# Mutating a minibinder against a MerR family transcriptional regulator

The target was a MerR family transcriptional regulator from Thermoleophilia, possibly a single domain of it.

Target sequence: MSARRIGVYLIGVAAELAGMHPQTLRLYERRGLITPQRSEGRTRRYTDADVALLRRIHELSELGLNLAGIERVLELEARLERAQTRVAQLEEELVRRERAHTEAMDDYKRSTRAELVRVTCTETALVPVVRPIIRGRR

Starting minibinder: MKERYKKRLEEILEEFKEDMSEENYEINSRLWKKDIEYTYDNGTEEDFKEAMEDLVSDFKYIIEQEQ

In silico complex, binder last:
């Protein structure tokens, strides 16, 4: 294998890509901030997503956040994303319900108009239907 | 003594040199030298021991993947 596989990195390369020391990556793993895959239960394998997360953690560290602050920001970001996803889902549901309501109202209006026409035609049909229809034909 | 640990590190790395591609050896030996030196200067004895064990595990993994 070359220094890295496509989308899989060992700790040395992952640390280089993230701009931090491997010992820092070990600390983050112990704290649960990142959970790389393990081969044979020991060799850490970092994905592109893992490297992206490490870069985000590094950015927060550069802003002067300590580890507890980084943990808190990451937690809040995850909660925000979940809330935003839920809002999007609810907005889609509202659109679906409004469309269904509009269609139901249109169907009701057509049905009511057709029923009114039928009632009117039925009342006219209760009046003698056999009258000569027209002149022209009558 | 720091120089003693560097010499031992070099000896361990040399044991792996013939078992993997020159490219992988050069890249990974460079990265691990940085890791071990940093850990020696800034970590605990336990951190250093863990890093040395990780080095061996990673190099064995690389060798296995090249086969």
């Amino acid at each position: 294998m070359s220094a890295r596989r496509i989308g899989v990195y060992l700790i040395g390369v992952a640390a280089e890509l993230a701009g931090m020391h491997p010992q820092t990556l070990r600390l983050y793993e112990r704290r649960g901030l990142i959970t790389p895959q393990r081969s044979e239960g020991r060799t850490r394998r970092y994905t592109d997503a893992d490297v992206a997360l490490l870069r985000r953690i590094h950015e927060l560290s550069e802003l002067g956040l300590n580890l507890a602050g980084i943990e808190r920001v990451l937690e809040l970001e995850a909660r925000l994303e979940r809330a935003q996803t839920r809002v999007a889902q609810l907005e889609e549901e509202l659109v679906r319900r409004e469309r269904a309501h509009t269609e139901a109202m249109d169907d009701y209006k057509r049905s009511t108009r057709a029923e009114l026409v039928r009632v009117t035609c039925t009342e006219t049909a209760l009046v003698p239907v056999v009258r000569p229809i027209i002149r022209g034909r009558r | 003594m720091k120089e003693r640990y560097k010499k031992r590190l070099e000896e361990i790395l040399e044991e792996f040199k013939e078992d993997m591609s020159e490219e992988n050896y050069e890249i990974n030996s460079r990265l691990w030298k940085k890791d071990i030196e940093y850990t020696y200067d800034n970590g605990t004895e336990e951190d250093f021991k863990e890093a040395m064990e990780d080095l061996v595990s990673d190099f064995k993994y690389i060798i296995e993947q090249e086969q």

All structures and effects described here came from computer predictions, not measurements.

## Design 1: S57A+D58E

In the binder's third helix, S57 lay against target R42 and hydrogen-bonded to target T43, while D58 touched target L10. The double mutant was predicted to bind more weakly than the start. A57 kept only a backbone hydrogen bond to T43, and E58 reached both L10 and T43. Losing the serine hydroxyl or lengthening an acid beside a hydrophobic residue could have been responsible.

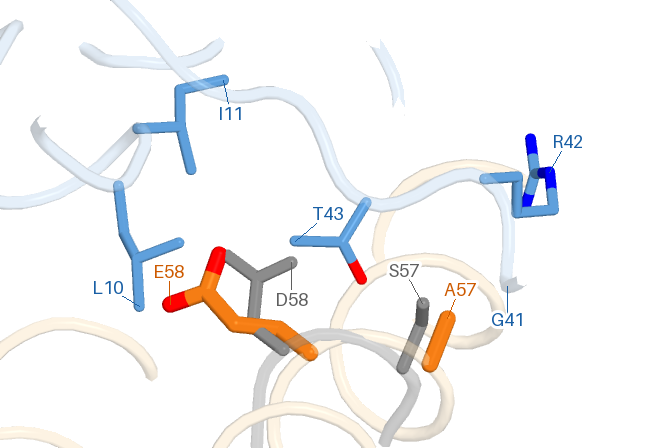
S57A+D58E near target L10, R42 and T43, with old side chains gray, new ones orange and target residues blue. These views use one predicted model apiece and draw its polar contacts as dashes; the text follows the consensus of the predictions, so the two can differ.

## Design 2: L31H+D54Y

Binder L31, in the second helix, rested on target G12, V13 and E16. D54, in the third, formed salt bridges with target R26, R42 and R44. This design ranked far lower than the start. The binder shifted, and H31 only grazed the target. Y54 lay against I11, R26 and R44 and hydrogen-bonded to E29 and R44, but these contacts probably could not make up for the lost charge pairing and hydrophobic packing.

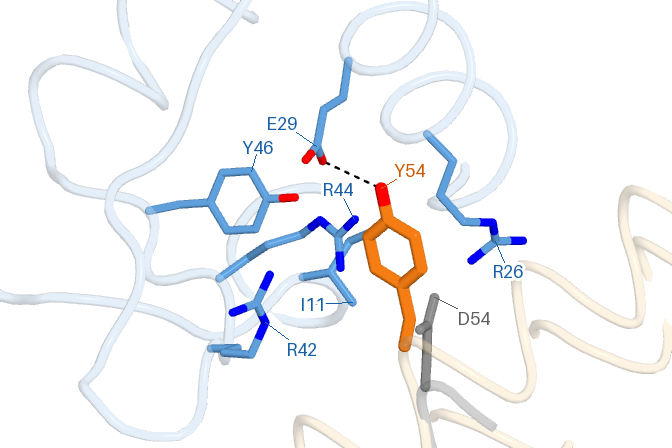
D54Y with target I11, R26, E29, R42 and R44.

## Design 3: L31Y+D47H

Here the binder's L31, on target G12, V13 and E16, was replaced along with D47, a third-helix residue hydrogen-bonded to target Q23. Predicted binding was much worse than for the start, and no reliable bound arrangement emerged. Tyrosine may have been too bulky to sit so close to the target helix, or histidine a poor substitute for the acid.

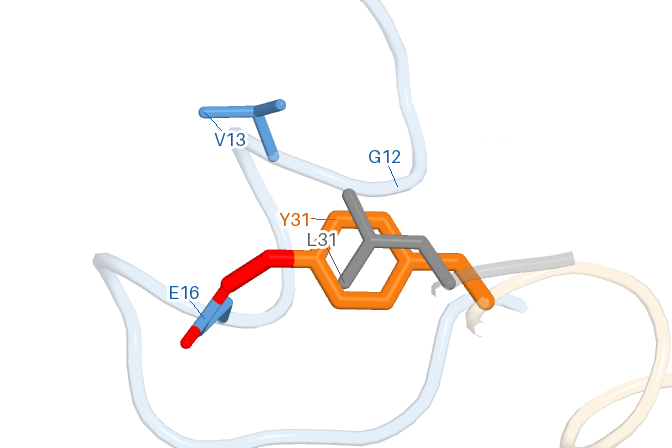
L31Y beside target G12, V13 and E16.

## Design 4: T39Y+Y61T

T39, in the binder's second helix, only brushed target Q23 and R26, whereas Y61, in the third, spread over target L10, S39, T43 and R45. The result was expected to be a much weaker binder than the start. Its placement was too uncertain to read contacts from. Plausibly, the pair removed a useful ring and added one where there was little room.

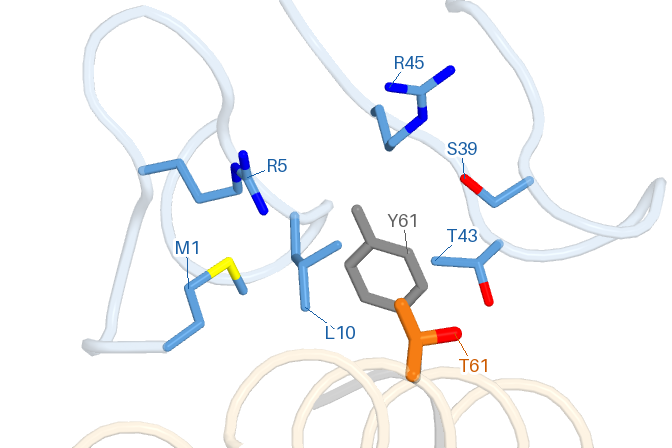
Y61T, overlaid on the earlier design's pose, with target L10, S39, T43 and R45.

## Design 5: E50K+D54W

Both acids faced target arginines from the binder's third helix: E50 paired with R30 and R44, and D54 with R26, R42 and R44. The mutant ranked far below the start and could not be docked convincingly. Reversing one negative charge and removing another likely left the binder poorly matched to this positive patch.

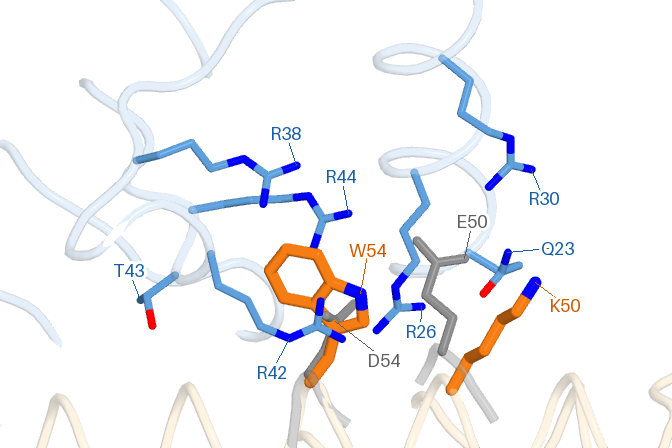
E50K+D54W, overlaid on the earlier design's pose, among target R26, R30, R42 and R44.

## Design 6: L13I+D58N

L13, in the binder's first helix, had no consistent contact with the target, and D58 touched target L10. This pair was predicted to bind more tightly and was carried forward as the best design so far.

I13 stayed out of the interface, and N58 still touched L10. Binder D47 gained a salt bridge to target R30, while binder W32 lost contact with target I11. A neutral amide should cost less to bury against leucine than a charged carboxylate, although I13 may also have contributed through the binder's fold.

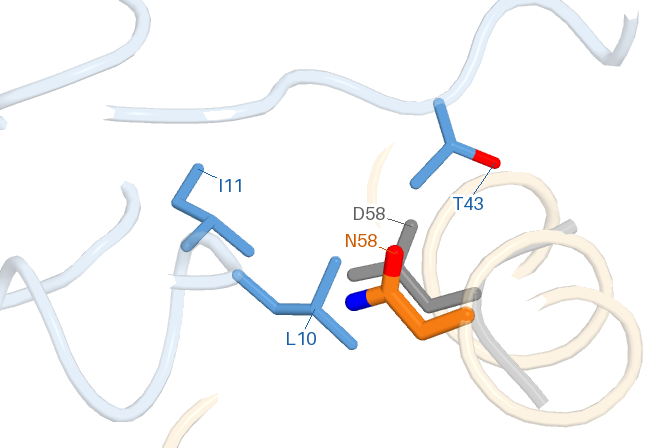
D58N next to target L10, I11 and T43.

## Design 7: Y61E+Q65E

Binder Y61 covered target L10, S39, T43 and R45, while Q65, a turn further along, now had no regular partner. With glutamate at both positions, predicted binding was far weaker than for design 6. Yet E61 hydrogen-bonded to target S39 and T43 and paired with R45, and E65 formed salt bridges with target R5 and R45. The lost packing on L10 may have mattered, but the result chiefly showed that extra salt bridges need not improve a prediction.

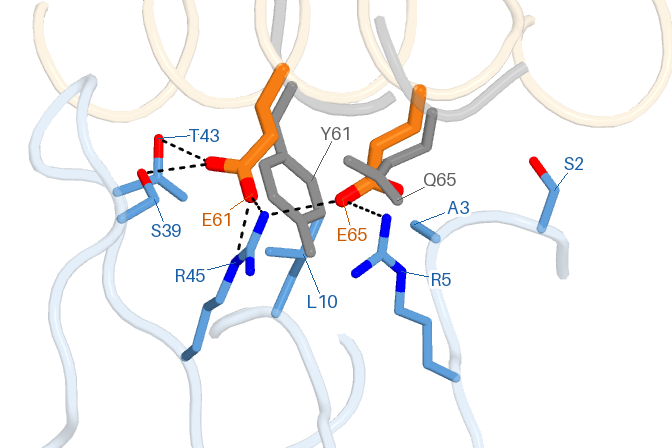
Y61E+Q65E with target R5, L10, S39, T43 and R45.

## Design 8: I27L+Y61E

I27, in the binder's second helix, made no lasting target contact. It was mutated together with Y61, the ring over target L10, S39, T43 and R45. The design ranked about level with design 6, which remained the best design so far. L27 also stayed clear of the target. E61 left L10 but touched T43, hydrogen-bonded to S39 and formed a salt bridge with R45, so polar contacts may have offset the lost packing here.

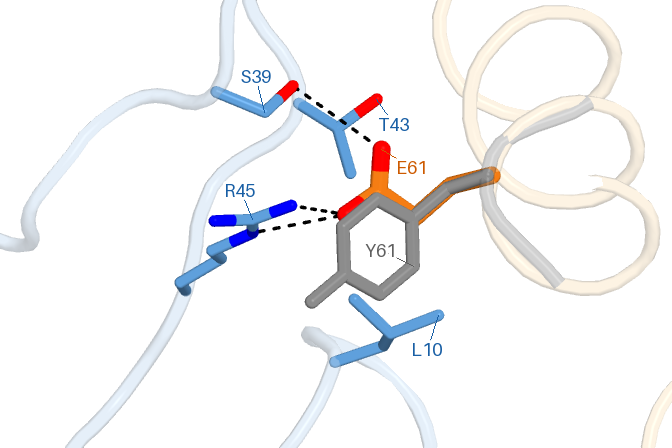
Y61E facing target L10, S39, T43 and R45.

## Design 9: E37A+Y61E

The binder's E37, in the second helix, had no persistent target partner, unlike Y61 with its contacts to target L10, S39, T43 and R45. This combination was expected to be a weaker binder than design 6. A37 stayed off the interface, and E61 touched L10 and paired with R45. Elsewhere, the bonds from binder D35 to target R26 and from binder D47 to target Q23 disappeared, which may account for the decline.

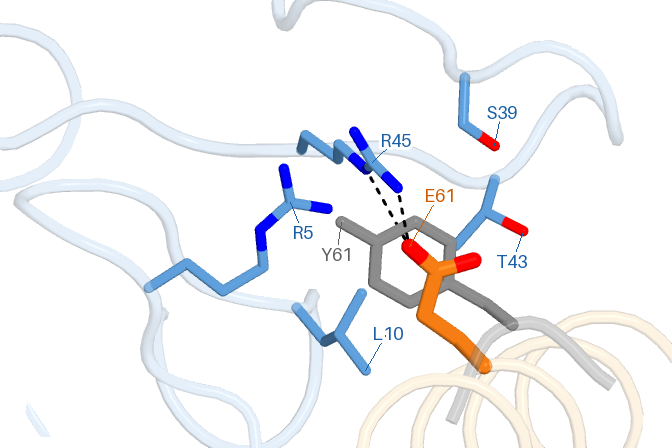
Y61E near target R5, L10, S39, T43 and R45.

## Design 10: D47R+I62Y

In the binder's third helix, D47 hydrogen-bonded to target Q23 and paired with target R30, while I62 leaned on target L10. The mutant was predicted to bind much more weakly than design 6, with no dependable bound structure. Arginine would be expected to repel R30, and tyrosine might have crowded L10.

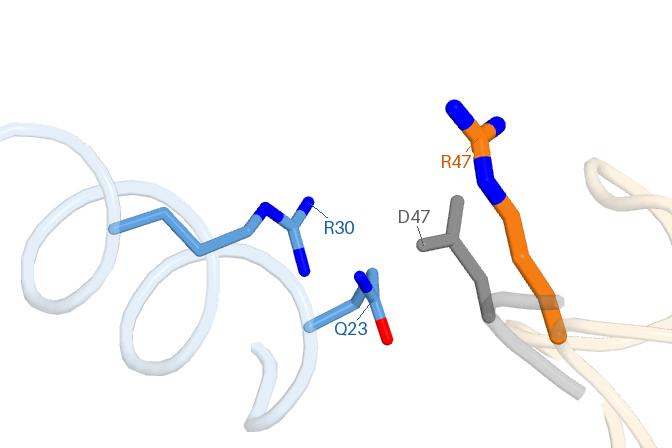
D47R, overlaid on the earlier design's pose, beside target Q23 and R30.

## Design 11: Y38F+A51M

Binder Y38, in the second helix, lay against target H21 and Q23, and A51, in the third, just reached target R26. Predicted binding was essentially unchanged from design 6, and neither mutation was kept. F38 preserved both contacts, suggesting that the ring mattered more than the hydroxyl. M51 only skimmed Q23 and R26. Binder T39 gained a hydrogen bond to Q23, while binder D47 lost its bonds to Q23 and target R30.

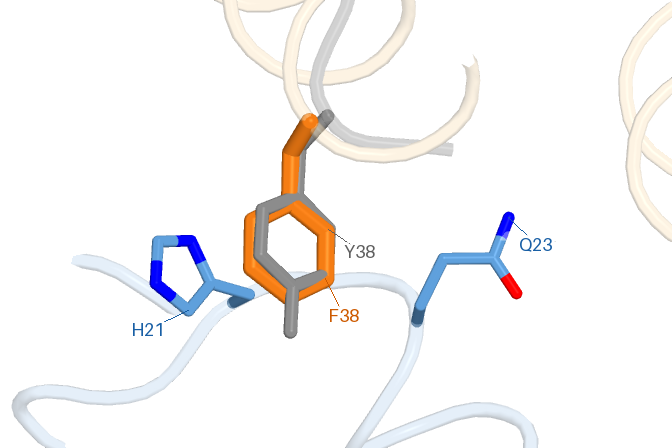
Y38F against target H21 and Q23.

## Design 12: M52I+Y61E

M52, in the binder's third helix, did not consistently reach the target, while Y61 rested on target L10, S39, T43 and R45. The design ranked much lower than design 6. I52 remained outside the interface, and E61 bonded to T43 and R45. As in design 9, binder D35 and D47 lost their bonds to target R26 and Q23. The contacts did not explain the larger drop, though a beta-branched isoleucine might have disturbed the helix.

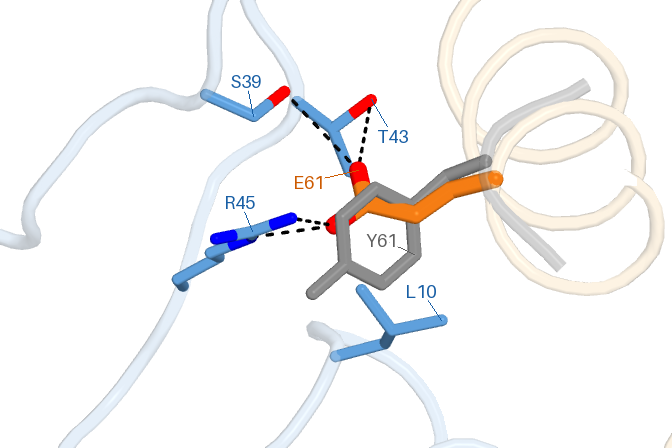
Y61E alongside target L10, S39, T43 and R45.

## Design 13: K60R+Y61E

Binder K60 had no stable target contact, while its neighbor Y61 lay across target L10, S39, T43 and R45. Mutating both gave a design predicted to bind worse than design 6. R60 found no partner either. E61 paired with target R5 and R45, hydrogen-bonded to S39 and touched T43, but no longer met L10. Similar contacts had accompanied no loss in design 8, so the cause was unclear.

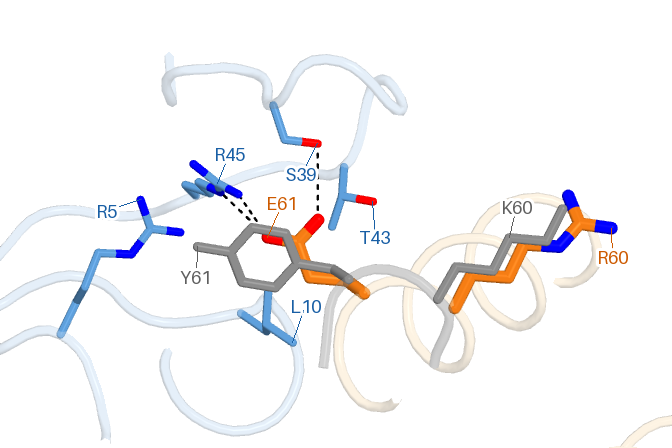
K60R+Y61E with target R5, L10, S39, T43 and R45.

## Design 14: N58L+Y61W

The binder's N58 and Y61 both touched target L10, with Y61 also reaching S39, T43 and R45. The more hydrophobic pair was expected to make a far weaker binder than design 6. The model gave no trustworthy placement. Leucine and tryptophan together may have overfilled the space around L10.

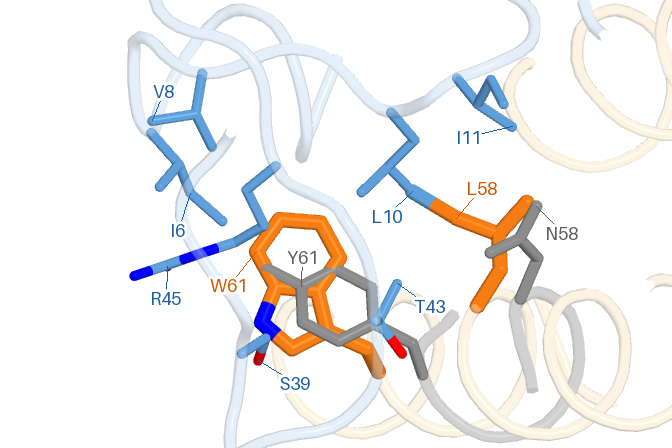
N58L+Y61W amid target V8, L10, I11, T43 and R45.

## Design 15: D35N+E50Y

D35, in the binder's second helix, touched target P22 and paired with target R26. Binder E50 lay against R26 and formed salt bridges with target R30 and R44. The design fell far below design 6 in the ranking, and its binding position was unresolved. As in design 5, two acids facing the arginine patch had gone, which probably weakened the electrostatic attraction.

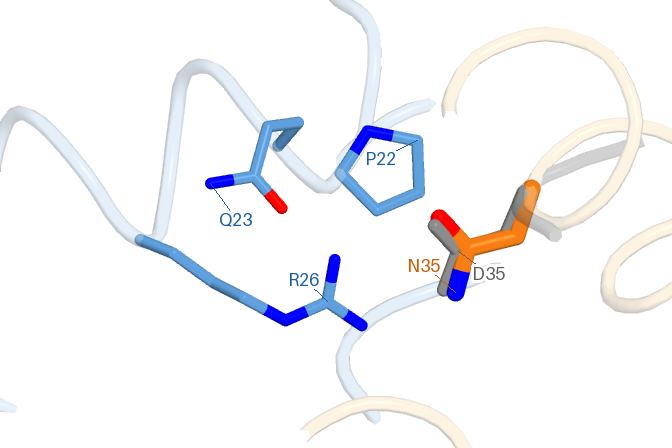
D35N, overlaid on the earlier design's pose, near target P22, Q23 and R26.

## Design 16: F59Y+Q65E

Neither F59 nor Q65, both late in the binder's third helix, had a consistent target contact. The mutant was predicted to bind better than design 6 and replaced it as the best design so far.

Y59 and E65 made no regular contacts either, and binder S57 merely traded a hydrogen bond to target T43 for packing. The contacts therefore did not explain the gain. A subtle change in the fold, or longer-range attraction to the target's arginines, was possible.

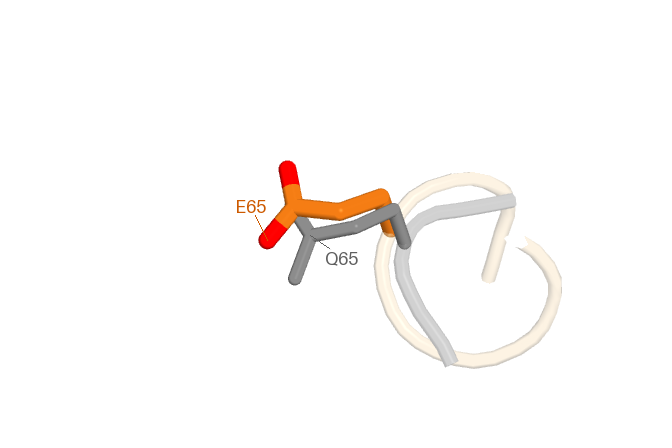
Q65E, with no target residue near enough to be drawn.

## Design 17: Y38Q+N58M

Binder Y38 rested on target H21 and Q23, and N58 on target L10. Compared with design 16, this design was predicted to bind far more weakly, and no credible complex was found. Glutamine removed the ring that phenylalanine had preserved in design 11, while methionine may have been too long for position 58. Their effects could not be separated.

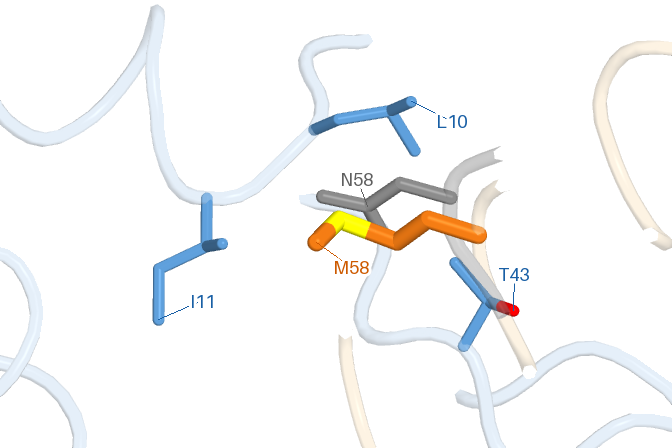
N58M beside target L10, I11 and T43.

## Design 18: Y61E+E64K

In the best design so far, binder Y61 touched target L10, T43 and R45, and E64 had no regular partner. The mutant ranked about the same as design 16 and was not adopted. E61 hydrogen-bonded to target S39 and T43 and paired with R45, while K64 only grazed target E40. Polar contacts again seemed able to substitute for the ring without improving on it.

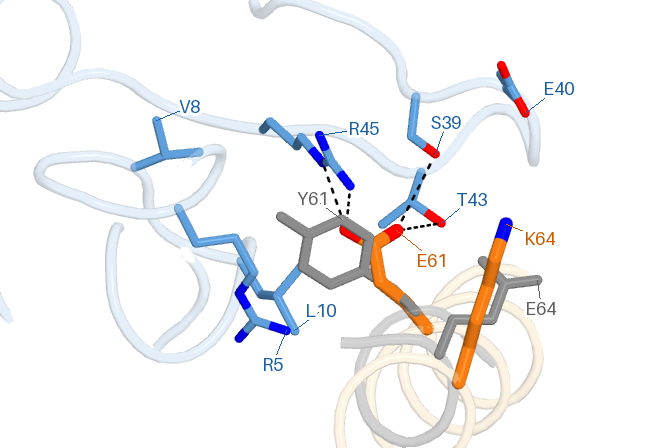
Y61E+E64K with target S39, E40, T43 and R45.

## The best design overall

Design 16, carrying L13I+D58N+F59Y+Q65E, was the best overall. It was predicted to bind more tightly than the start, with a confidently modelled interface. Of its four mutated residues, only N58 consistently touched the target.

Final sequence: MKERYKKRLEEIIEEFKEDMSEENYEINSRLWKKDIEYTYDNGTEEDFKEAMEDLVSNYKYIIEEEQ

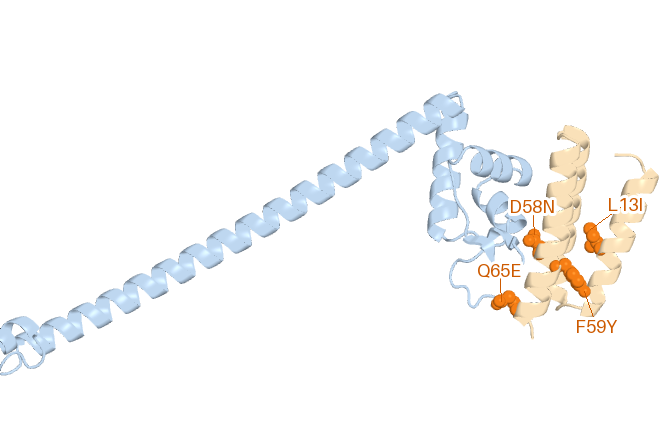
The final complex, with the target pale blue, the binder pale orange and side chains that differ from the start shown as orange spheres.

## What this target wants from a binder

Because mutations came in pairs, conclusions about single positions remained inferences. The clearest preference in the predictions was for acids facing target R26, R30 and R44, supplied by binder D35, D47, E50 and D54. Every design that replaced one of them ranked far lower.

Around this charged center, the predictions favored leucine at binder position 31 against target G12 and V13, and an aromatic ring at 38 against target H21 and Q23. Binder S57 stayed beside target T43, while N58, Y61 and I62 surrounded target L10. Position 58 appeared to suit a compact, neutral, polar side chain. Tyrosine was the safest choice at 61, where designs with glutamate at best matched their parent.

The predictions argued against removing or reversing the central negative charges, placing larger side chains around target L10, and assuming that added salt bridges would repay lost packing.